Engineer: The target is the BRA-3-like lectin of Diadema antillarum: MSTTTWYEAFDFCDTLPPVQIGLEYRYPSLLVFESFVEFDFFVNEIASNNSSPSDSYWLNCNDLAVEGEWICLVDREGNTTQFRNWRTGEPNNWHNGVDGQDCGRSWYETFEYDDLFCDNNGKVKPACHVRVSP

The starting design is a 67-residue minibinder: NYLRIIIMPDFDDEIEVFLLDDDDDDDDEELAVEIVEQLFPDAEIVEVERLRERGGYTRFRIKLERR

This is the structural model for those sequences.
Amino acid sequence: MSTTTWYEAFDFCDTLPPVQIGLEYRYPSLLVFESFVEFDFFVNEIASNNSSPSDSYWLNCNDLAVEGEWICLVDREGNTTQFRNWRTGEPNNWHNGVDGQDCGRSWYETFEYDDLFCDNNGKVKPACHVRVSP
Amino acid sequence: NYLRIIIMPDFDDEIEVFLLDDDDDDDDEELAVEIVEQLFPDAEIVEVERLRERGGYTRFRIKLERR
């Protein structure tokens, strides 16, 4: 799948089967970063090494429930992270004059966070993660 | 030991699996294969490529063929 809406990316990851790691089952979900170390690894080793310099990736972050209140989910069980890496000036609530439907993405210039219409199509790719505790 | 798994699906059924592991990389290929087999049980792994390591990180590019 080349590019998707946020909803399509979320559903893709949320429908993947669980993975058994040791004695535990872990469930994939839409990409999210819980620390600067995780963000920095993604940028330097994954996103920047792809041959498509304009690739952006959806994040499991949105303010759909309450406008201006961003939530980033780290799993399918409702756990969240407070880690944020917004671009300067973001989120700015400018989306062609329509608010309240914003979803987070890792934008290709710096992969810092930007907000975009959740129904946006043709610009952002899905990525999933599996959260594994130490 | 710290483990992070990122899955980036692609239109050619290629999956990139990235493992951040601070010590043990001898088992990483087996782990990556096991993860992909569990995530895509209806697909067959046709190629596994270990990519350049940097700072203890390992990267695998895994090609699938759907059945």
């Amino acid at each position: 799948m080349s590019t998707t809406t946020w909803y399509e990316a979320f559903d893709f990851c949320d429908t993947l089967p669980p993975v058994q790691i040791g004695l535990e089952y872990r469930y994939p979900s839409l990409l999210v970063f819980e620390s600067f170390v995780e963000f920095d690894f993604f940028v330097n080793e994954i996103a920047s090494n792809n041959s498509s310099p304009s690739d952006s990736y959806w994040l499991n972050c949105n303010d759909l429930a309450v406008e201006g209140e961003w939530i980033c989910l780290v799993d399918r069980e409702g756990n969240t992270t407070q880690f944020r890496n917004w671009r300067t000036g973001e989120p700015n609530n400018w989306h062609n004059g329509v608010d309240g439907q914003d979803c987070g993405r890792s934008w290709y210039e710096t992969f810092e966070y930007d907000d975009l219409f959740c129904d946006n199509n043709g610009k952002v790719k899905p990525a999933c993660h599996v959260r594994v505790s130490p | 030991n710290y483990l992070r798994i990122i899955i980036m699906p692609d239109f050619d059924d290629e999956i990139e699996v990235f493992l951040l592991d601070d010590d043990d990389d001898d088992d990483d290929e087996e782990l990556a294969v096991e993860i992909v087999e569990q995530l895509f049980p209806d697909a067959e792994i046709v190629e596994v490529e270990r990519l350049r390591e940097r700072g203890g990180y390992t990267r695998f590019r895994i090609k699938l063929e759907r059945r």

How does it sit?

Analyst: Its first strand pairs with the target strand at C128 and V130. Its sheet covers the target helix bearing E38, F41, E45 and I46, while its own helix meets target V19 and Q20. Every complex here is modeled, so structures and binding outcomes are predictions, not measurements.

Engineer: In the first round, how's predicted binding affected by F18M+L39I?

Analyst: It isn't, really, in the prediction. On the binder's second strand, M18 covers target F41 and I46 as phenylalanine does. On its helix, I39 keeps target V19 and adds L16. Both swaps preserve hydrophobic character, which may explain the tie. The start remains the running best.

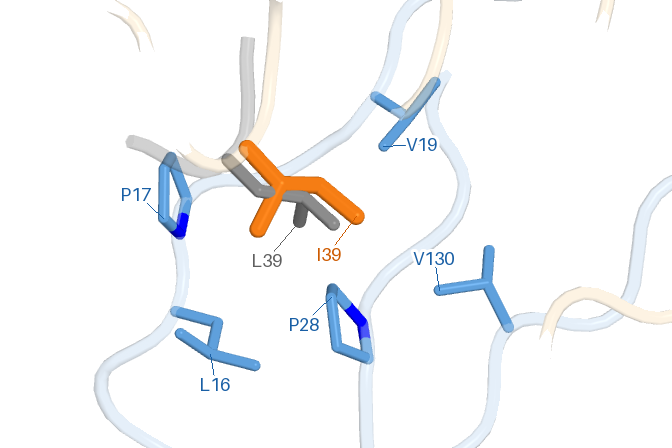
L39I near target L16, V19 and V130, with the old side chain gray, the new one orange and target residues blue. Only one of the repeated predictions is pictured each time, with dashes for its possible hydrogen bonds; the description keeps to bonds found in a majority of the models.

Engineer: Does I7S+F18W disrupt the binder's modeled association with the target?

Analyst: Yes, association is predicted to suffer, and the variant has no reliable placement. Binder I7 normally pairs with target C128 and rests against it. Serine offers less hydrophobic surface and tryptophan might crowd position 18, but neither explanation can be checked.

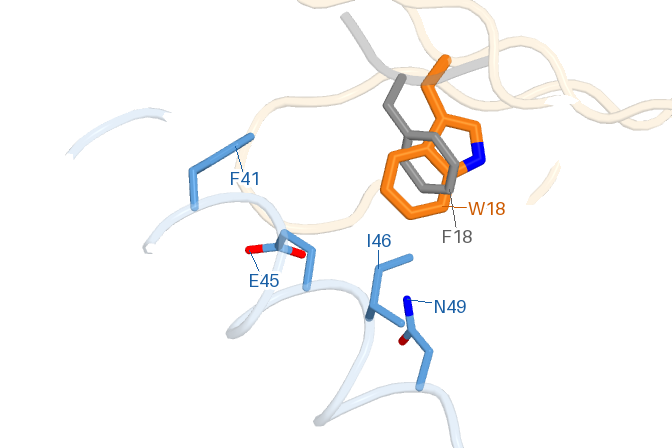
F18W near target F41, E45 and I46.

Engineer: Is N1S+R54M predicted to bind less well than the running best?

Analyst: No, comparable binding is expected. At the binder's tip, S1 gains a backbone hydrogen bond to target S133, while on its third strand M54 gives up arginine's salt bridge with target E45. These may offset, or both matter little. Neither is kept.

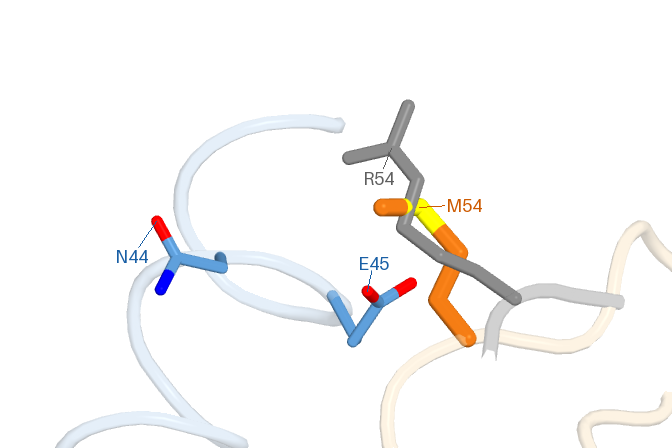
R54M near target N44 and E45.

Engineer: Is L3K+I5L harmful or helpful?

Analyst: Very helpful, the prediction says, and it becomes the running best. On the binder's first strand, L3 merely leans against target V132, whereas K3 also pairs backbone to backbone with V132 and S133. L5 retains isoleucine's pairing with target V130, and binder R4 now reaches target S133 and P134. Longer strand pairing plausibly explains the gain, though neither substitution can claim it alone.

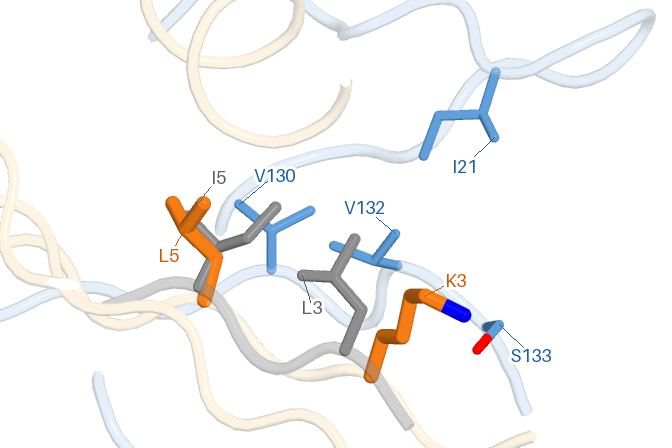
L3K+I5L near target V130, V132 and S133.

Engineer: Does predicted binding get worse or better with R4S+Q38E?

Analyst: Much worse, by the prediction. Binder R4, on the pairing strand, forms salt bridges with target E34 and E38, which short, neutral serine cannot do. The new glutamate on the binder's helix keeps glutamine's contacts with target V19 and Q20, so I suspect position 4.

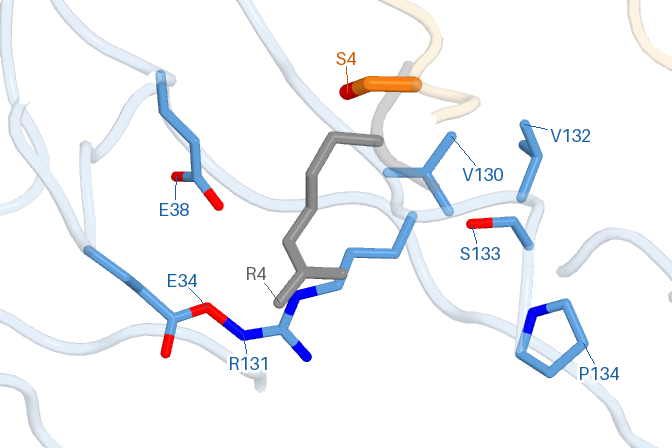
R4S near target E34, E38 and R131.

Engineer: How's computed binding affected by R59L+E65R?

Analyst: Positively, in the model, making this the running best. Both sit on the binder's fourth strand. L59 loses arginine's salt bridge with target E45 but still lies against F41 and E45, and binder R54 and Y57 gain contact with F41. Leucine may suit that aromatic neighbor better. Position 65 has no lasting target contact either way, though an indirect contribution is possible.

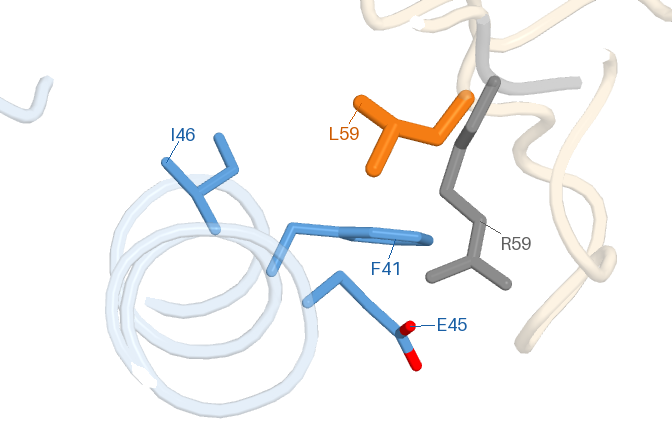
R59L near target F41, E45 and I46.

Engineer: Does Y2E+R52M disrupt association?

Analyst: No, predicted association is about unchanged, so the running best stands. Near the binder's tip, E2 loses tyrosine's hydrogen bond and packing with target E38. On the third strand, M52 settles against target F41 and E45, where arginine only grazes F41, perhaps compensating.

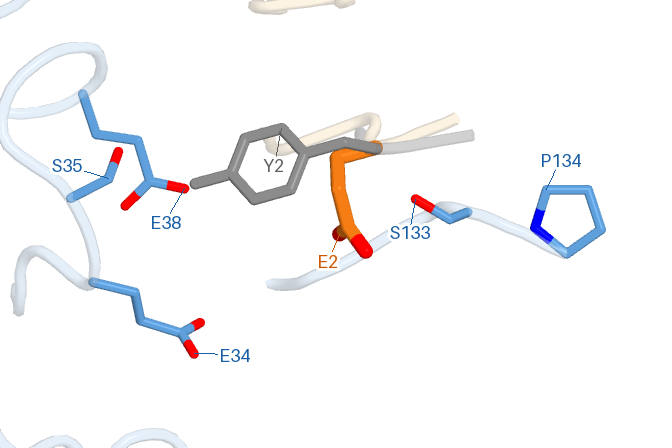
Y2E near target E34, E38 and S133.

Engineer: Is weaker binding predicted for R4A+F11M?

Analyst: Yes, far weaker binding is predicted. Binder A4 forfeits the salt bridges to target E34 and E38, and binder Y2 loses its hydrogen bond to that E38. Loop residue F11 only brushes target K125, and methionine makes no stable contact, so losing R4 again seems the likelier cause.

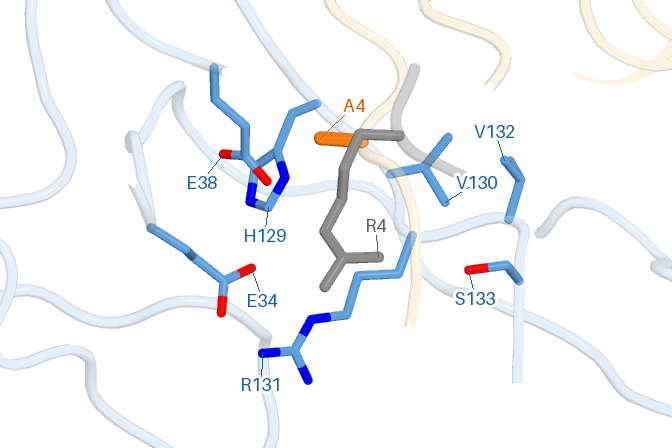
R4A near target E34, E38 and H129.

Engineer: Is F18K+L39F harmful or helpful?

Analyst: Very harmful, the prediction suggests, and no trustworthy pose emerges. In the running best, binder F18 touches target I46 and binder L39 touches target V19. A charge beside that isoleucine could be costly, but without a pose the blame is uncertain.

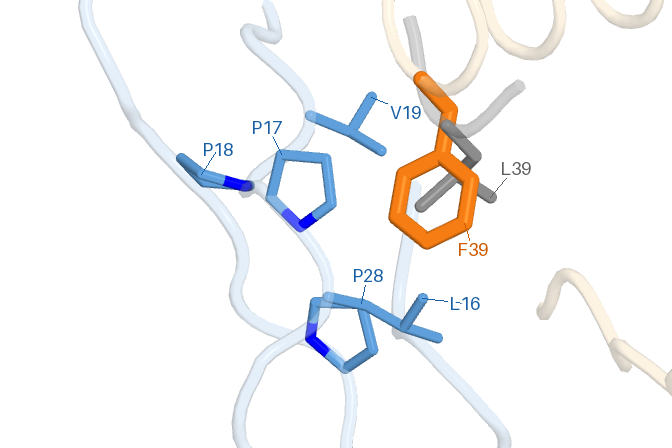
L39F near target L16, P17 and V19.

Engineer: Does predicted binding get worse or better with K3M+L39V?

Analyst: Worse, most likely. Binder M3 keeps lysine's backbone bonds to target V132 and S133, so that pairing doesn't require lysine. The shorter V39 trades target V19 for L16. Losing V19 or the lysine's charge could matter, but the contacts don't settle it.

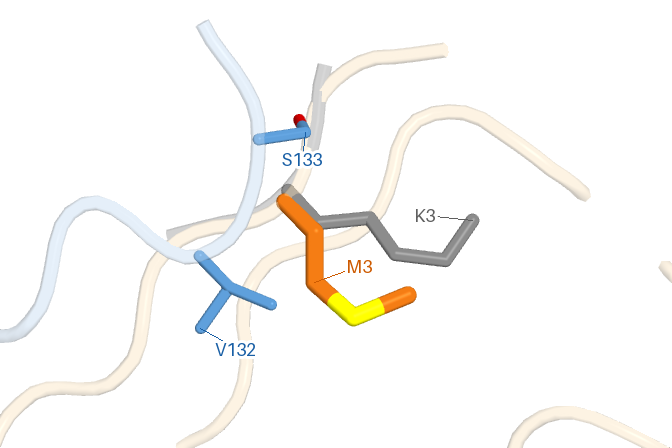
K3M near target V132 and S133.

Engineer: How's predicted binding affected by R4K+R52A?

Analyst: Positively, and both substitutions join the running best. Binder K4 keeps the salt bridges to target E34 and E38. It exchanges hydrogen bonds to target S133 and P134 for ones to H129 and the V32 backbone, and avoids arginine's close approach to the like-charged target R131. That may be a better home for the charge. Binder A52 touches target E45 instead of skimming F41, and could share the credit.

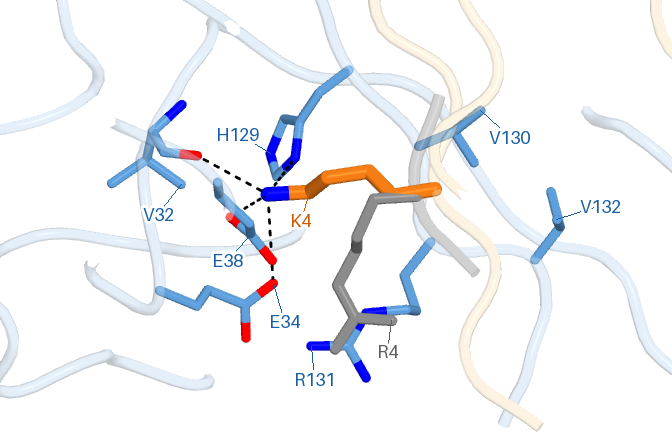
R4K near target V32, E34, E38, H129 and R131.

Engineer: Does K4S+L20R disrupt association?

Analyst: Yes, severely, in the prediction. Binder S4 loses lysine's salt bridges and hydrogen bonds, and binder K3 stops pairing with target V132. On the second strand, L20 lies against target E38 and F41, while arginine keeps only F41. Either substitution could be responsible.

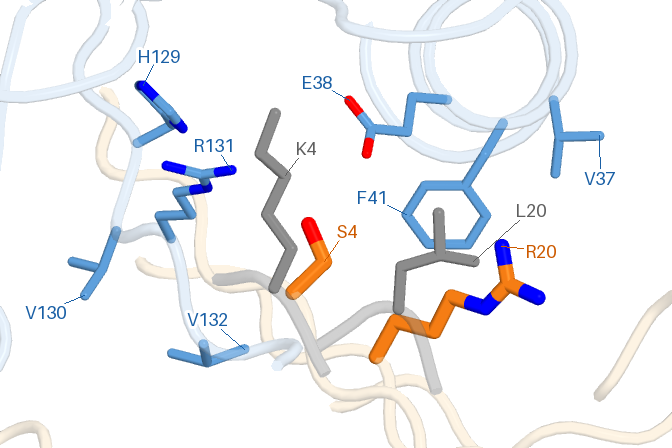
K4S+L20R near target E38, F41 and H129.

Engineer: Would L39F+Y57H be expected to bind less well?

Analyst: Yes, weaker binding is predicted. Binder F39 extends from target V19 to P17, P28 and V130, and H57, on the fourth strand, keeps tyrosine's contacts with target V37 and F41. However, binder I6 loses target I46, and binder P9 and F11 lose target M1. A local gain may be outweighed elsewhere, though the cause is unclear.

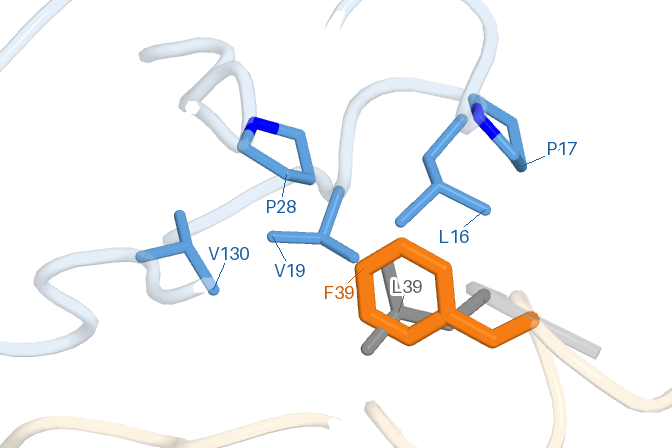
L39F near target P17, V19, P28 and V130.

Engineer: Is D13N+L20R harmful or helpful?

Analyst: Very harmful, going by the model. Binder position 13, in a loop, stays clear of the target with either residue. R20 loses leucine's hold on target E38 and F41, and binder Y2 also leaves that E38. With K4 intact, this points toward arginine fitting poorly at position 20.

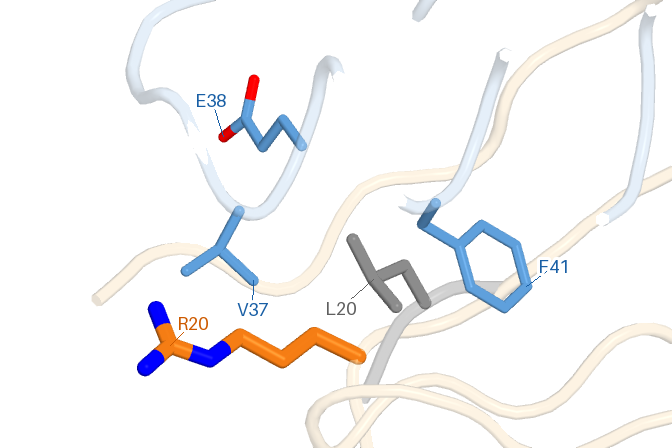
L20R near target V37, E38 and F41.

Engineer: Does computed binding get worse or better with I35K+L39M?

Analyst: Most likely neither, so nothing is carried forward. On the binder's helix, K35 gives up isoleucine's contacts with target I21 and V132, but keeps V19 and hydrogen-bonds to the Q20 backbone. M39 also keeps target V19. The new polar bond may offset the lost packing.

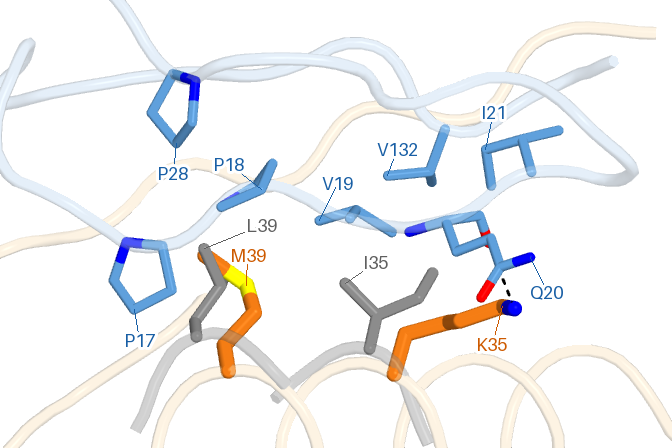
I35K+L39M near target V19, Q20, I21 and V132.

Engineer: How's modeled binding affected by Y2L+L20R?

Analyst: Very negatively, in the prediction. Binder L2 leaves tyrosine's partners, target E38 and R131, for S133. Binder R20 now forms a salt bridge with target E38 but loses F41. With arginine here accompanying another large drop, I infer that a compact hydrophobic side chain suits this site better than a charge pair.

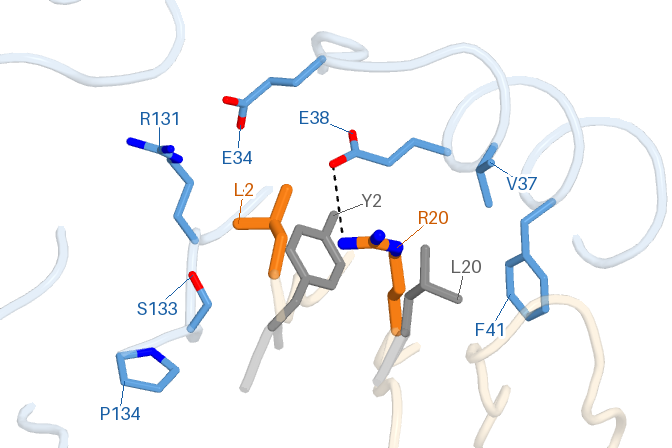
Y2L+L20R near target E38, F41, R131 and S133.

Engineer: Does L20I+L39W disrupt association?

Analyst: No, association is predicted to hold about level, and the running best stays. Binder I20 preserves leucine's contacts with target E38 and F41, consistent with that inference. W39 reaches beyond target V19 to P17, P28 and V130 and hydrogen-bonds to the P17 backbone. Bulk seems tolerable there but brings no net gain, perhaps because binder I6 loses target I46.

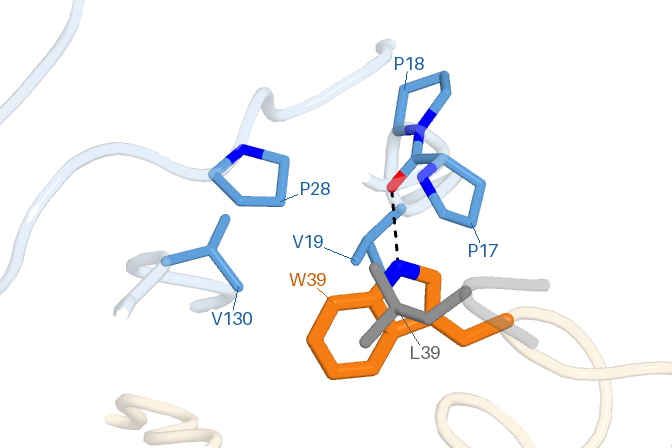
L39W near target P17, V19, P28 and V130.

Engineer: Is weaker binding predicted for Y2L+L39T?

Analyst: No, comparable binding is expected, and neither is kept. Binder L2 drops tyrosine's contacts with target E38 and R131 and only skims the end of the target chain, while T39 retains target V19 and adds P17. Y2 therefore looks dispensable, which strengthens the case against R20 in the Y2L+L20R round.

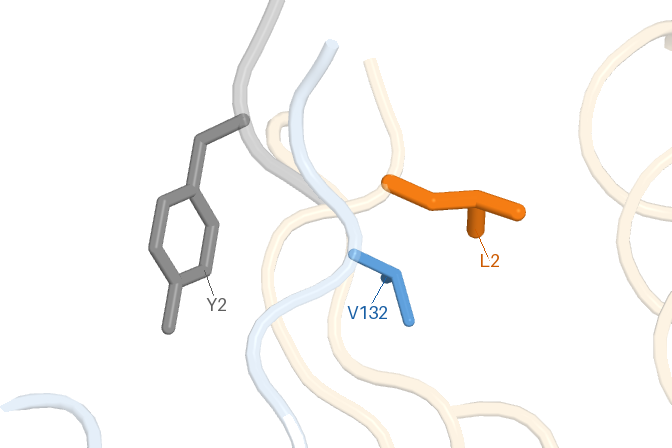
Y2L near target V132, with the old binder laid onto the new pose.

Engineer: Which design comes out best overall?

Analyst: The one carrying L3K+R4K+I5L+R52A+R59L+E65R, with a confidently modeled interface and far better predicted binding than the start: NYKKLIIMPDFDDEIEVFLLDDDDDDDDEELAVEIVEQLFPDAEIVEVERLAERGGYTLFRIKLRRR

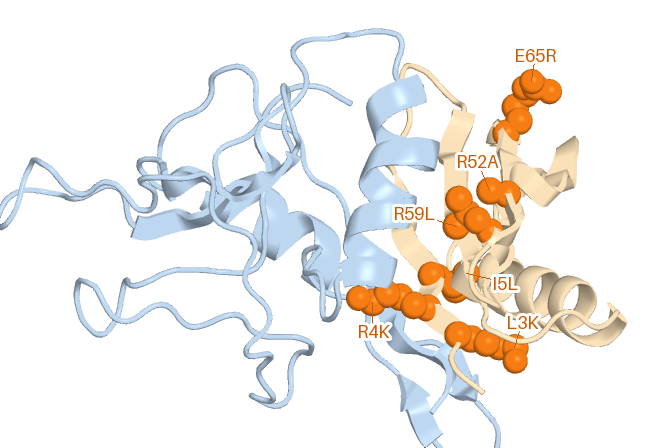
The final complex, target pale blue and binder pale orange, with side chains that differ from the start as orange spheres.

Engineer: What does this target want from a binder?

Analyst: The predictions favor extended backbone pairing, with binder positions 3, 5 and 7 running along target C128 to S133. Lysine at 3 with leucine at 5 serves well. Position 4 appears to need a long, positive side chain for target E34 and E38, with lysine in the best design.

They also favor hydrophobic cover over the target helix around F41, F42 and I46, supplied by binder I6, M8, F18, L20, Y57 and L59. Methionine seems acceptable at 18 and isoleucine at 20. On the other flank, binder I35, Q38 and L39 meet target V19, where varied side chains are tolerated at 39 but extra bulk shows no benefit.

They argue most consistently against serine or alanine at binder position 4 and arginine at 20. Serine at 7 and tryptophan or lysine at 18 are less certain risks, as are phenylalanine or valine at 39. Every substitution comes paired with another, so these preferences remain inferences.